A nanobody against an arsenate reductase family protein

The surface this nanobody covers is a mostly helical patch on an arsenate reductase family protein from Bacillota, where leucines lie among polar and charged side chains. Every structure and outcome here is a computational prediction, and none comes from an assay.

The target sequence: MKTLFICYPKCSTCQKAKKHLIEAAVEFEEQHIVNSTPTSEQLKKYHEMSGLPLKRLFNTSGNSYKALNLKDKFDSLSDQEAYDLLASDGMLIKRPILVLENQVFFGYNKDQWPQ

The starting nanobody: QVQLQESGGGLVQPGGSLRLSCAASGLIDSIKVVGWFRQAPGKEREFVAMILRRVSITDYADSVKGRFTISRDNGKNTVYLQMDSLKPEDTAVYYCAAQTKGPVGATGEEYFDSWGQGTQVTVSS

This is the structural model for those sequences.
Amino acid sequence: MKTLFICYPKCSTCQKAKKHLIEAAVEFEEQHIVNSTPTSEQLKKYHEMSGLPLKRLFNTSGNSYKALNLKDKFDSLSDQEAYDLLASDGMLIKRPILVLENQVFFGYNKDQWPQ
Amino acid sequence: QVQLQESGGGLVQPGGSLRLSCAASGLIDSIKVVGWFRQAPGKEREFVAMILRRVSITDYADSVKGRFTISRDNGKNTVYLQMDSLKPEDTAVYYCAAQTKGPVGATGEEYFDSWGQGTQVTVSS
Repeated sequence: MKTLFICYPKCSTCQKAKKHLIEAAVEFEEQHIVNSTPTSEQLKKYHEMSGLPLKRLFNTSGNSYKALNLKDKFDSLSDQEAYDLLASDGMLIKRPILVLENQVFFGYNKDQWPQ
Repeated sequence: QVQLQESGGGLVQPGGSLRLSCAASGLIDSIKVVGWFRQAPGKEREFVAMILRRVSITDYADSVKGRFTISRDNGKNTVYLQMDSLKPEDTAVYYCAAQTKGPVGATGEEYFDSWGQGTQVTVSS
């Protein structure tokens, strides 16, 4: 299964993460998180593969998160509503996403990513 | 394309109520947000309320909180604006607008890419 790197190319964290993968000689496909936002079904799958609490899928420091006042509304969202919301605006999604065969990471984690 | 058609405007006395409807047609699956804007004579068009298409998240301008309620009918591709306790200051042309692109939390009119023709609401004694 080919590694998928989902990112916003203008984001400095995404640029660092991409350099990490190249230096580790990881073959990957690149997907633009805004122009080709993951679907709700894909986000559900990635969430399950990540083992993270649902809130960690969100770009909580981002302008879209703040504009929707999600800090006050998050606990009222069902899981499915959260996936639908993330799929509606790629800027809401914590980036980059690294999709491996058996694991998904949200956000760049230098120590845990493939070396 | 998305087409939006407003209805329900009219003349009402202060303290009265009106319910506006916005019917969507065309490429409705592309709609992420439906909102209402209004423009009083001599003023800039201002945000009133919005609702996300797939999630029950709403937002309101401070001037209408507690008096207006936005809702949707999932089966009819229709969004409603229930306007209660109307004041003369609410007199305006009300526009339905849709956002088919991000960011979904933005309330500036520049983020809405489809617009209805508007419906007049007049609050007068």

Numbering runs sequentially along each chain and follows no antibody scheme. In the binder's first recognition loop, CDR1, K32 hydrogen-bonds to the backbone of target S88. In CDR2, V55 rests on target E81, D84 and L85, I57 lies against target L77 and L85, and T58 makes a backbone hydrogen bond to target K73. In CDR3, V104 touches target L68 and D89, with a backbone hydrogen bond to the latter. All edits are to the binder, and each design builds on the current lead, initially this starting sequence.

Q: D59 in CDR2 has no lasting target contact, and G105 in CDR3 grazes target A67 and L68. What would you expect from D59->L + G105->P?

A: Expect much weaker binding, so the start remains the current lead. No reliable pose emerges, leaving no contacts to explain the loss or divide the blame.

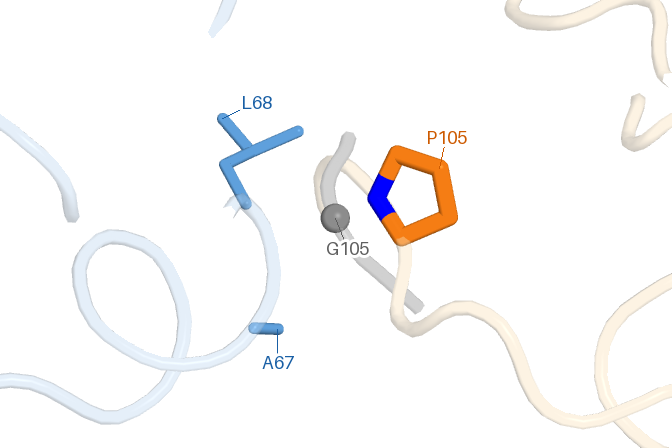
G105->P beside target A67 and L68, with the old side chain gray, the new one orange and target residues blue. Here and below, any dashes link polar atoms that lie close in one sampled model; only those that persist from model to model count as bonds in the text.

Q: Neither D59 nor K101 in CDR3 steadily touches the target. How would binding shift with D59->L + K101->S?

A: It would probably strengthen, and this design becomes the current lead. L59 settles against target L68, while S101 makes no lasting contact. Pairing two leucines plausibly buries nonpolar surface that aspartate could not, although the edit at 101 may contribute.

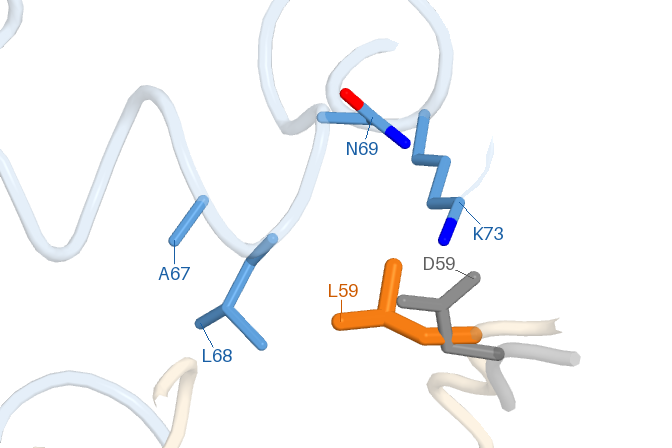
D59->L near target A67, L68, N69 and K73.

Q: K32 and T58 hydrogen-bond to target S88 and K73 respectively, and L59 touches target L68. Does K32->S + T58->R + L59->F weaken binding?

A: Yes, predicted binding falls sharply, and the binder cannot be placed with confidence. Serine may be too short to keep lysine's bond, and the two larger side chains may crowd CDR2.

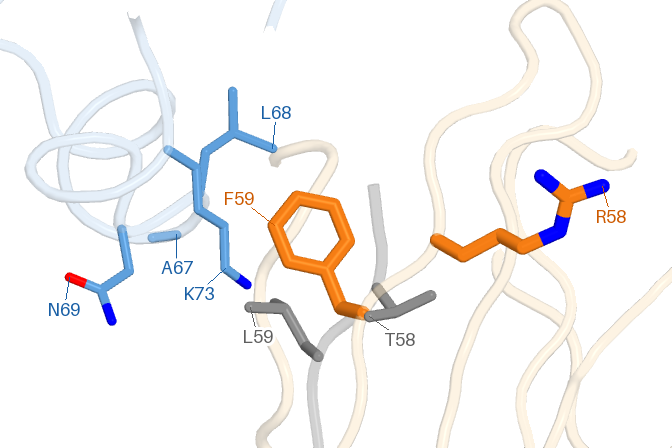
L59->F and T58->R near target A67, L68, N69 and K73.

Q: V55 lies against target E81 and L85, and L59 against target L68. How would you characterise V55->M + L59->M?

A: Very unfavourable: modelled binding suffers, and no dependable pose is found. Methionine is nonpolar too, but longer and more flexible, which suggests that shape matters at one or both positions.

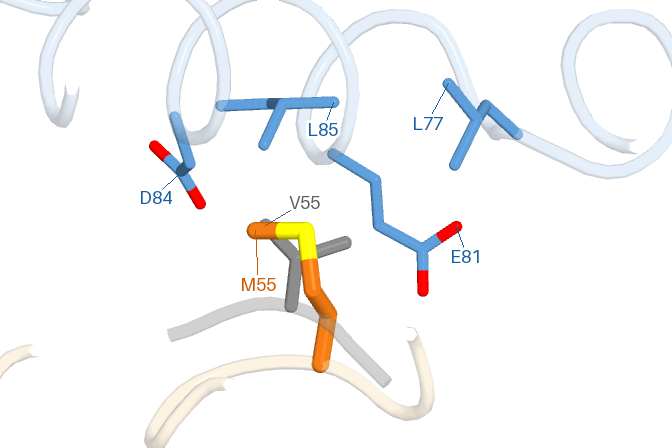
V55->M near target L77, E81, D84 and L85.

Q: T58 bonds to target K73, L59 meets target L68, and P103 in CDR3 skims target S64 and D89. May I ask whether T58->S + L59->I + P103->K is bad news?

A: Yes, very bad news for predicted binding. Yet S58 keeps the backbone bond, I59 and now binder L52 rest on target L68, and K103 brushes target D89. These contacts do not explain the drop, though losing proline's rigidity might.

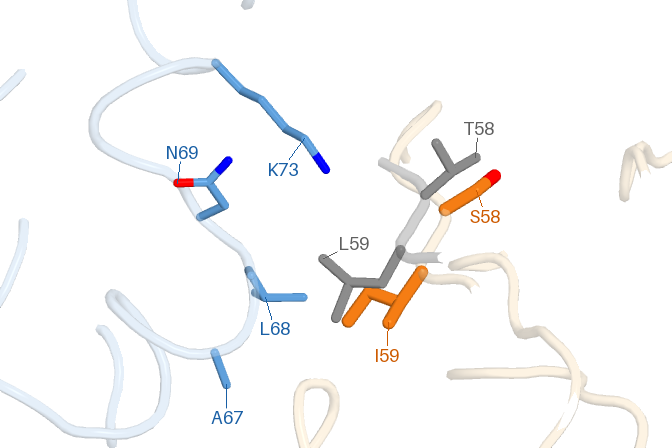
L59->I and T58->S near target A67, L68, N69 and K73.

Q: V55 sits on target E81 and L85, P103 grazes target S64 and D89, and G105 grazes target A67 and L68. Judge V55->E + P103->Y + G105->R: does binding drop?

A: Yes, it is computed to drop steeply, with no trustworthy pose. Glutamate may be repelled by target E81 and D84, and two bulky additions may not fit in CDR3.

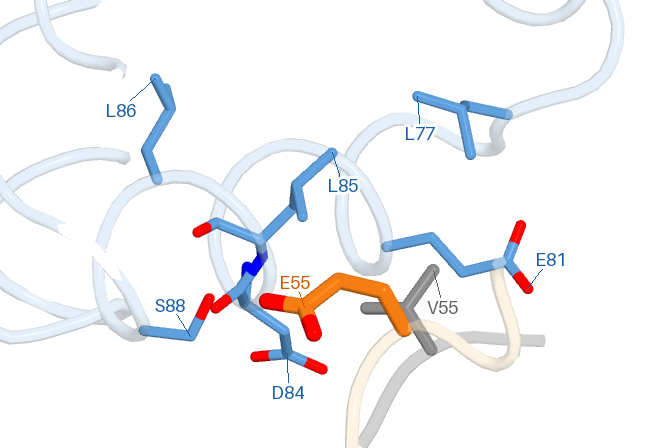
V55->E near target L77, E81, D84 and L85.

Q: R54 in CDR2 only just reaches target D84, while L59 leans on target L68. What would you expect from R54->G + L59->V?

A: Expect weaker binding. G54 has no steady contact, and target L68 touches binder V59 and L52 but loses binder V104. A shorter side chain at 59 or a looser loop at 54 may shift how the binder sits.

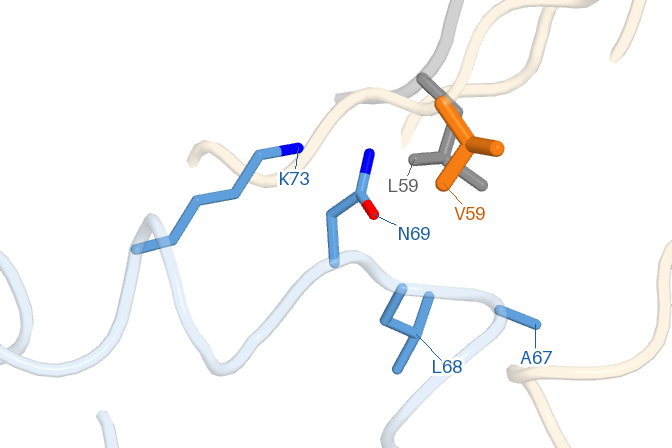
L59->V near target A67, L68, N69 and K73.

Q: R53 in CDR2 has no regular partner on the target, whereas L59 has target L68. How would binding shift with R53->W + L59->D?

A: It would likely weaken. W53 finds no partner either, and D59 merely brushes target A67. Losing the contact between the leucines is the simplest reading, though the tryptophan could matter indirectly.

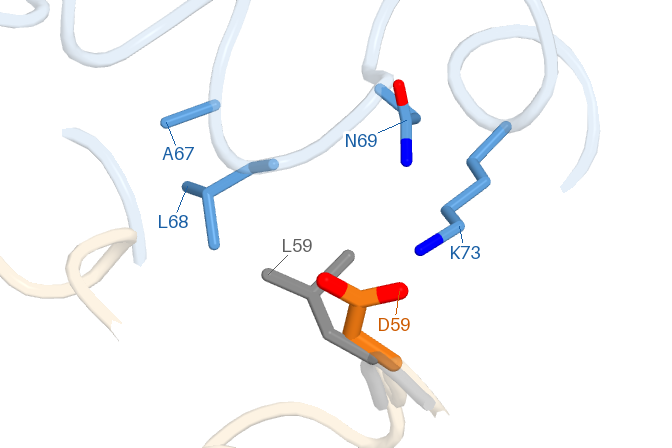
L59->D near target A67, L68, N69 and K73.

Q: In the current lead, I57 rests on target K73, T58 bonds to that same lysine, and P103 skims target S64 and D89. Does I57->L + T58->S + P103->A weaken binding?

A: Yes, greatly, in the prediction, and the pose becomes uncertain. These edits look mild, but each removes a restraint on the backbone, either a branch close to it or proline's ring. Together they may loosen the contact loops.

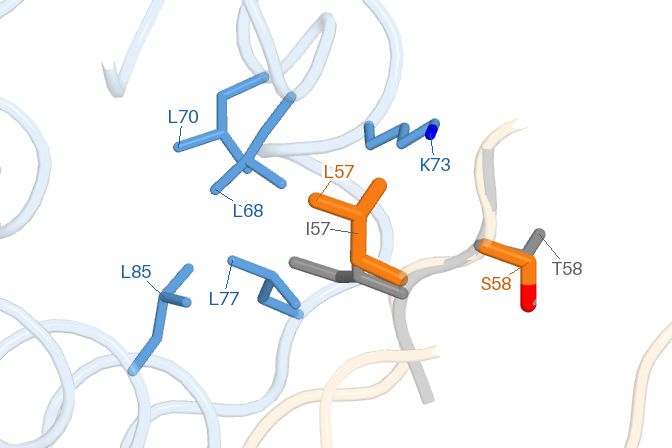
I57->L and T58->S near target L68, L70, K73, L77 and L85.

Q: L52 in CDR2 lightly touches target L68 and L85, V55 presses on target E81 and L85, and G102 in CDR3 grazes target D89. What is the effect of L52->I + V55->I + G102->R?

A: Strongly unfavourable for computed binding, with no convincing placement. Arginine near an aspartate sounds attractive, but the loop may need glycine's small size or backbone freedom. Either isoleucine could also be a poor fit.

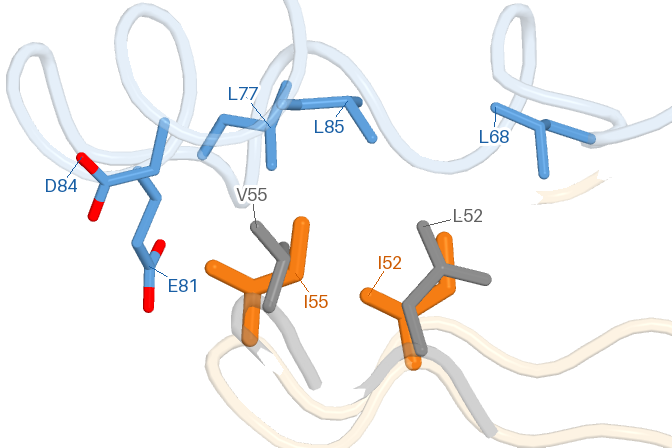
V55->I and L52->I near target L68, L77, E81, D84 and L85.

Q: D29 in CDR1 makes no lasting contact, and L59 lies on target L68. Is D29->S + L59->D bad news for binding?

A: Yes, predicted binding is weaker. S29 stays out of contact, and D59 again only skims target A67. Two designs now lose ground with this aspartate and different companion edits, strengthening the case for leucine at 59.

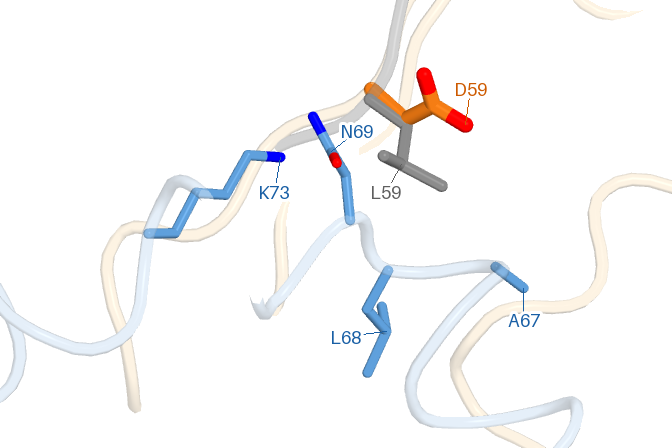
L59->D beside target A67, L68, N69 and K73.

Q: V55 contacts target E81 and L85, and G102 just reaches target D89. Judge V55->K + G102->K: does binding drop?

A: Yes, modelled binding drops a long way, and no clear pose remains. Nearby acidic residues do not guarantee a salt bridge. Lysine may sacrifice valine's compact fit against target L85, or overfill the space at binder position 102.

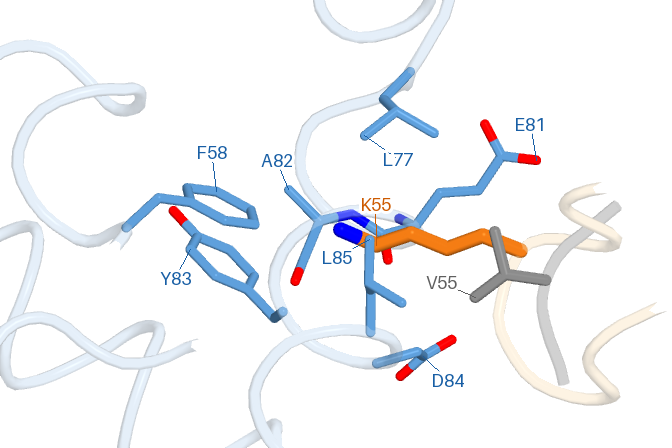
V55->K near target L77, E81, D84 and L85.

Q: L59 touches target L68, G102 grazes target D89, and V104 rests on both, with a backbone bond to the aspartate. What would you expect from L59->I + G102->I + V104->R?

A: Expect far weaker binding. Without a reliable pose the cause is uncertain, but a long, charged arginine seems ill suited to valine's place against a leucine.

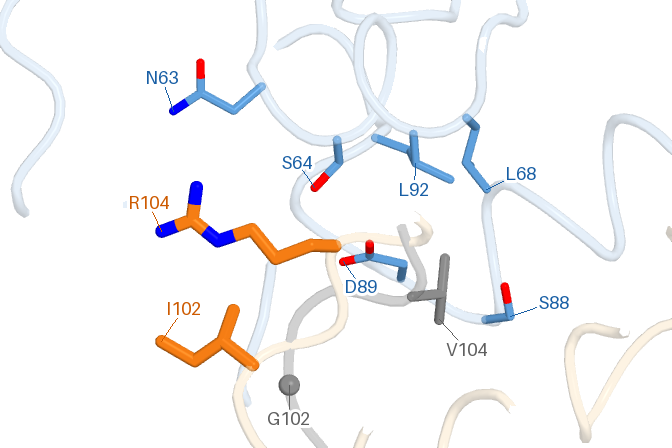
V104->R and G102->I near target S64, L68, S88 and D89.

Q: K32 bonds to the backbone of target S88, G102 brushes target D89, and V104 spans target L68 and D89. How would binding shift with K32->S + G102->H + V104->R?

A: It would likely weaken severely, and again the binder finds no confident position. Two hydrogen-bonding residues change together, so the hold around target S88 and D89 may be lost, with histidine possibly adding strain.

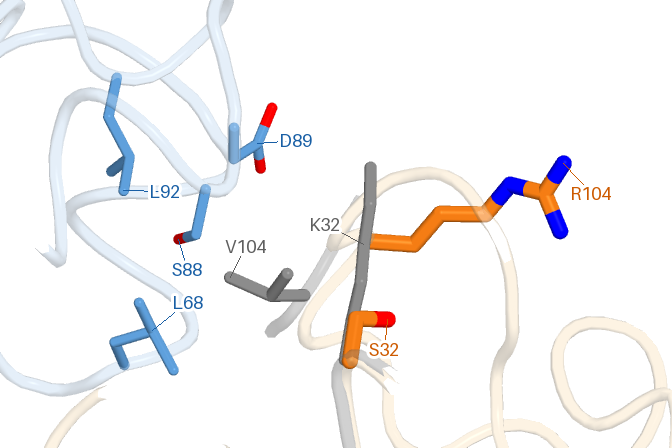
V104->R and K32->S near target L68, S88, D89 and L92.

Q: V34 in CDR1, S56 in CDR2 and Q99 in CDR3 all lack steady target contacts. Does V34->I + S56->T + Q99->K weaken binding?

A: No, it is predicted to strengthen it, and all three edits pass into the current lead. T56 lightly touches target E81, while I34 and K99 make no lasting contact. The contacts explain little, so the benefit may lie in how the loops are supported.

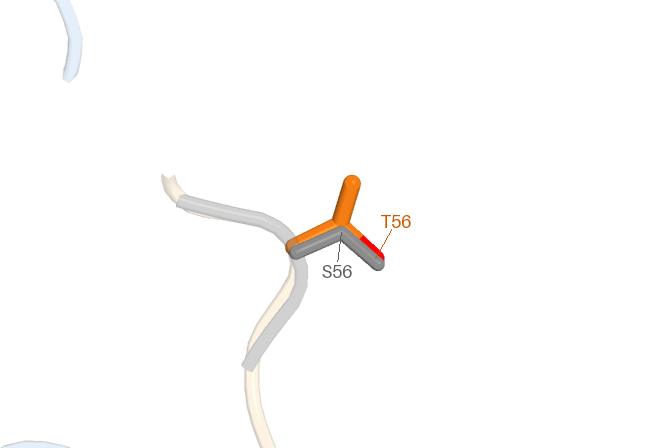
S56->T, with no target residue close enough to be drawn.

Q: L52 grazes target L68 and L85, R54 grazes target D84, and G105 grazes target A67 and L68. How would you characterise L52->I + R54->K + G105->P?

A: Unfavourable: predicted binding suffers, and the current lead stays. All three new residues nevertheless make firmer contact, I52 with target L68, K54 with target D84, and P105 with target S64, A67 and L68. The added contact leaves the loss unexplained.

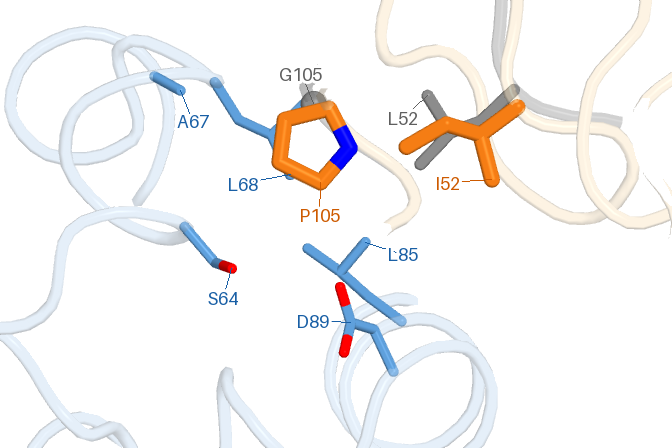
G105->P and L52->I near target S64, A67, L68, L85 and D89.

Q: R54 skims target D84, G105 skims target A67 and L68, and Y111 in CDR3 has no steady contact. Is R54->K + G105->P + Y111->D bad news?

A: No, it is good news for predicted binding, and this design becomes the current lead. P105 nestles against target S64, A67 and L68, K54 brushes target D84, and D111 has no lasting contact. Binder I57 trades target L85 for target K73.

Proline's ring plausibly fills space that glycine leaves empty, but it also appears in two losing designs, so any benefit depends on context. The advantage over the previous design could come from keeping L52, adding D111, or both.

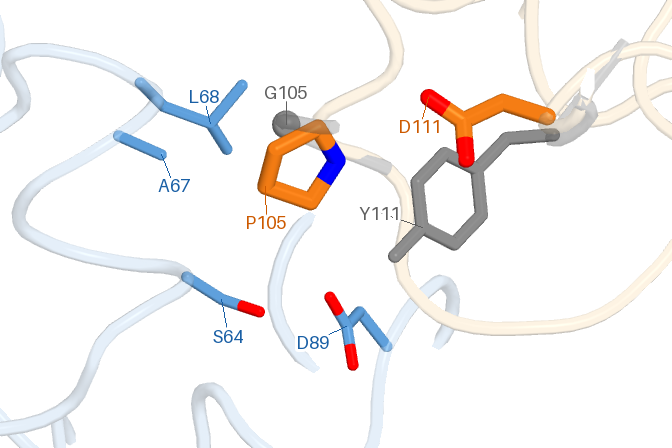
G105->P and Y111->D, with target S64, A67, L68 and D89.

Q: R53 has no steady partner, L59 touches target L68, and P105 covers target S64, A67 and L68. Judge R53->W + L59->D + P105->G: does binding drop?

A: Yes, computed binding drops heavily. W53 remains unengaged, D59 grazes target A67 and N69, and G105 gains a backbone hydrogen bond to target D89. Binder I57 moves from target L68 and K73 to target L77 and L85. The new bond apparently cannot repay the packing lost around target L68.

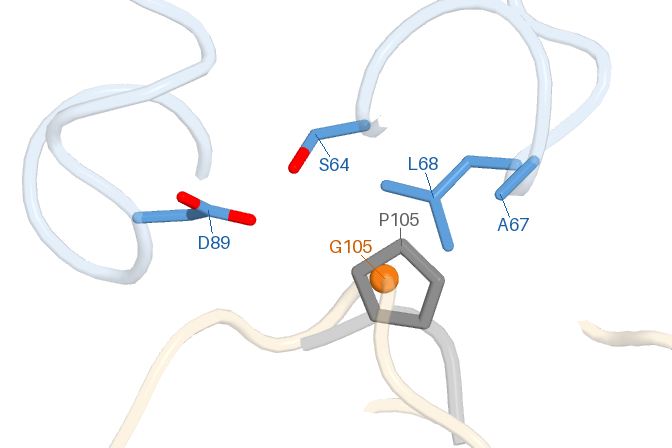
P105->G near target S64, A67, L68 and D89.

Q: V55 rests on target E81, D84 and L85, P103 skims target S64 and D89, and P105 lies on target S64, A67 and L68. What would you expect from V55->I + P103->S + P105->Y?

A: Expect much weaker binding, with no dependable pose. Removing two prolines may relax CDR3, and the larger residues at 55 and 105 may not fit.

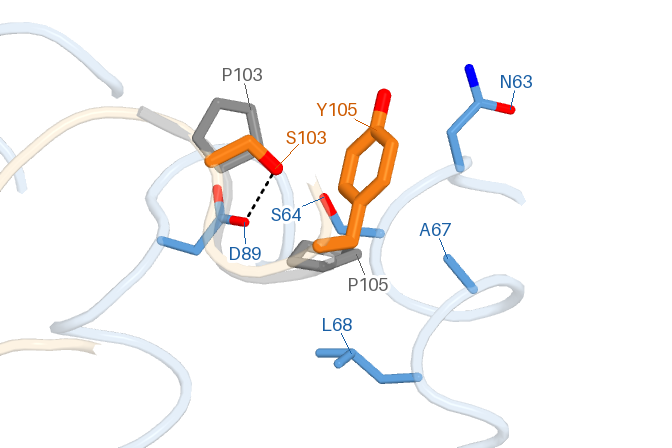
P105->Y and P103->S near target N63, S64, A67, L68 and D89.

The best design overall carries V34->I + R54->K + S56->T + D59->L + Q99->K + K101->S + G105->P + Y111->D. It is predicted to bind far better than the start, with moderate confidence in the modelled interface.

Its sequence: QVQLQESGGGLVQPGGSLRLSCAASGLIDSIKVIGWFRQAPGKEREFVAMILRKVTITLYADSVKGRFTISRDNGKNTVYLQMDSLKPEDTAVYYCAAKTSGPVPATGEEDFDSWGQGTQVTVSS

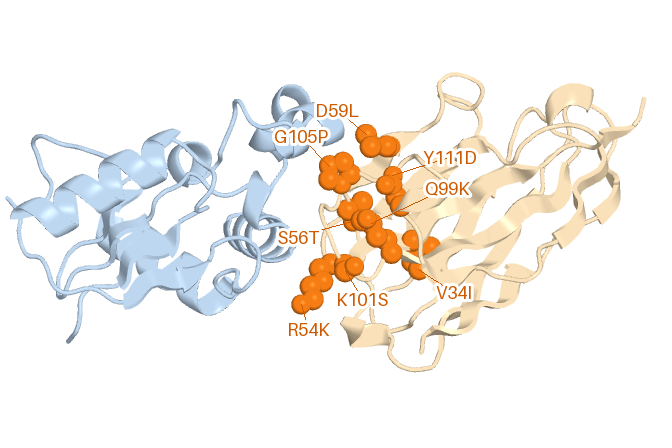
The whole final complex, with the target pale blue, the binder pale orange and side chains that differ from the start as orange spheres.

What, then, does this target want? The predictions favour nonpolar side chains gathered around target L68, supplied by binder I57, L59, V104 and, in the right company, P105. They also favour a compact valine at binder position 55, against target E81, D84 and L85. Hydrogen bonds complete the interface: binder K32 reaches the backbone of target S88, while binder T58 and V104 make backbone bonds to target K73 and D89.

The predictions disfavour designs that put charge at binder positions 55, 59 or 104, or that replace K32, T58, G102 or P103. Even similar nonpolar substitutes at 52, 55, 57 and 59 appear only in losing designs. Because the edits always come in groups, these are inferences about single positions, but the favoured designs all keep the original main contact residues and make their changes around them.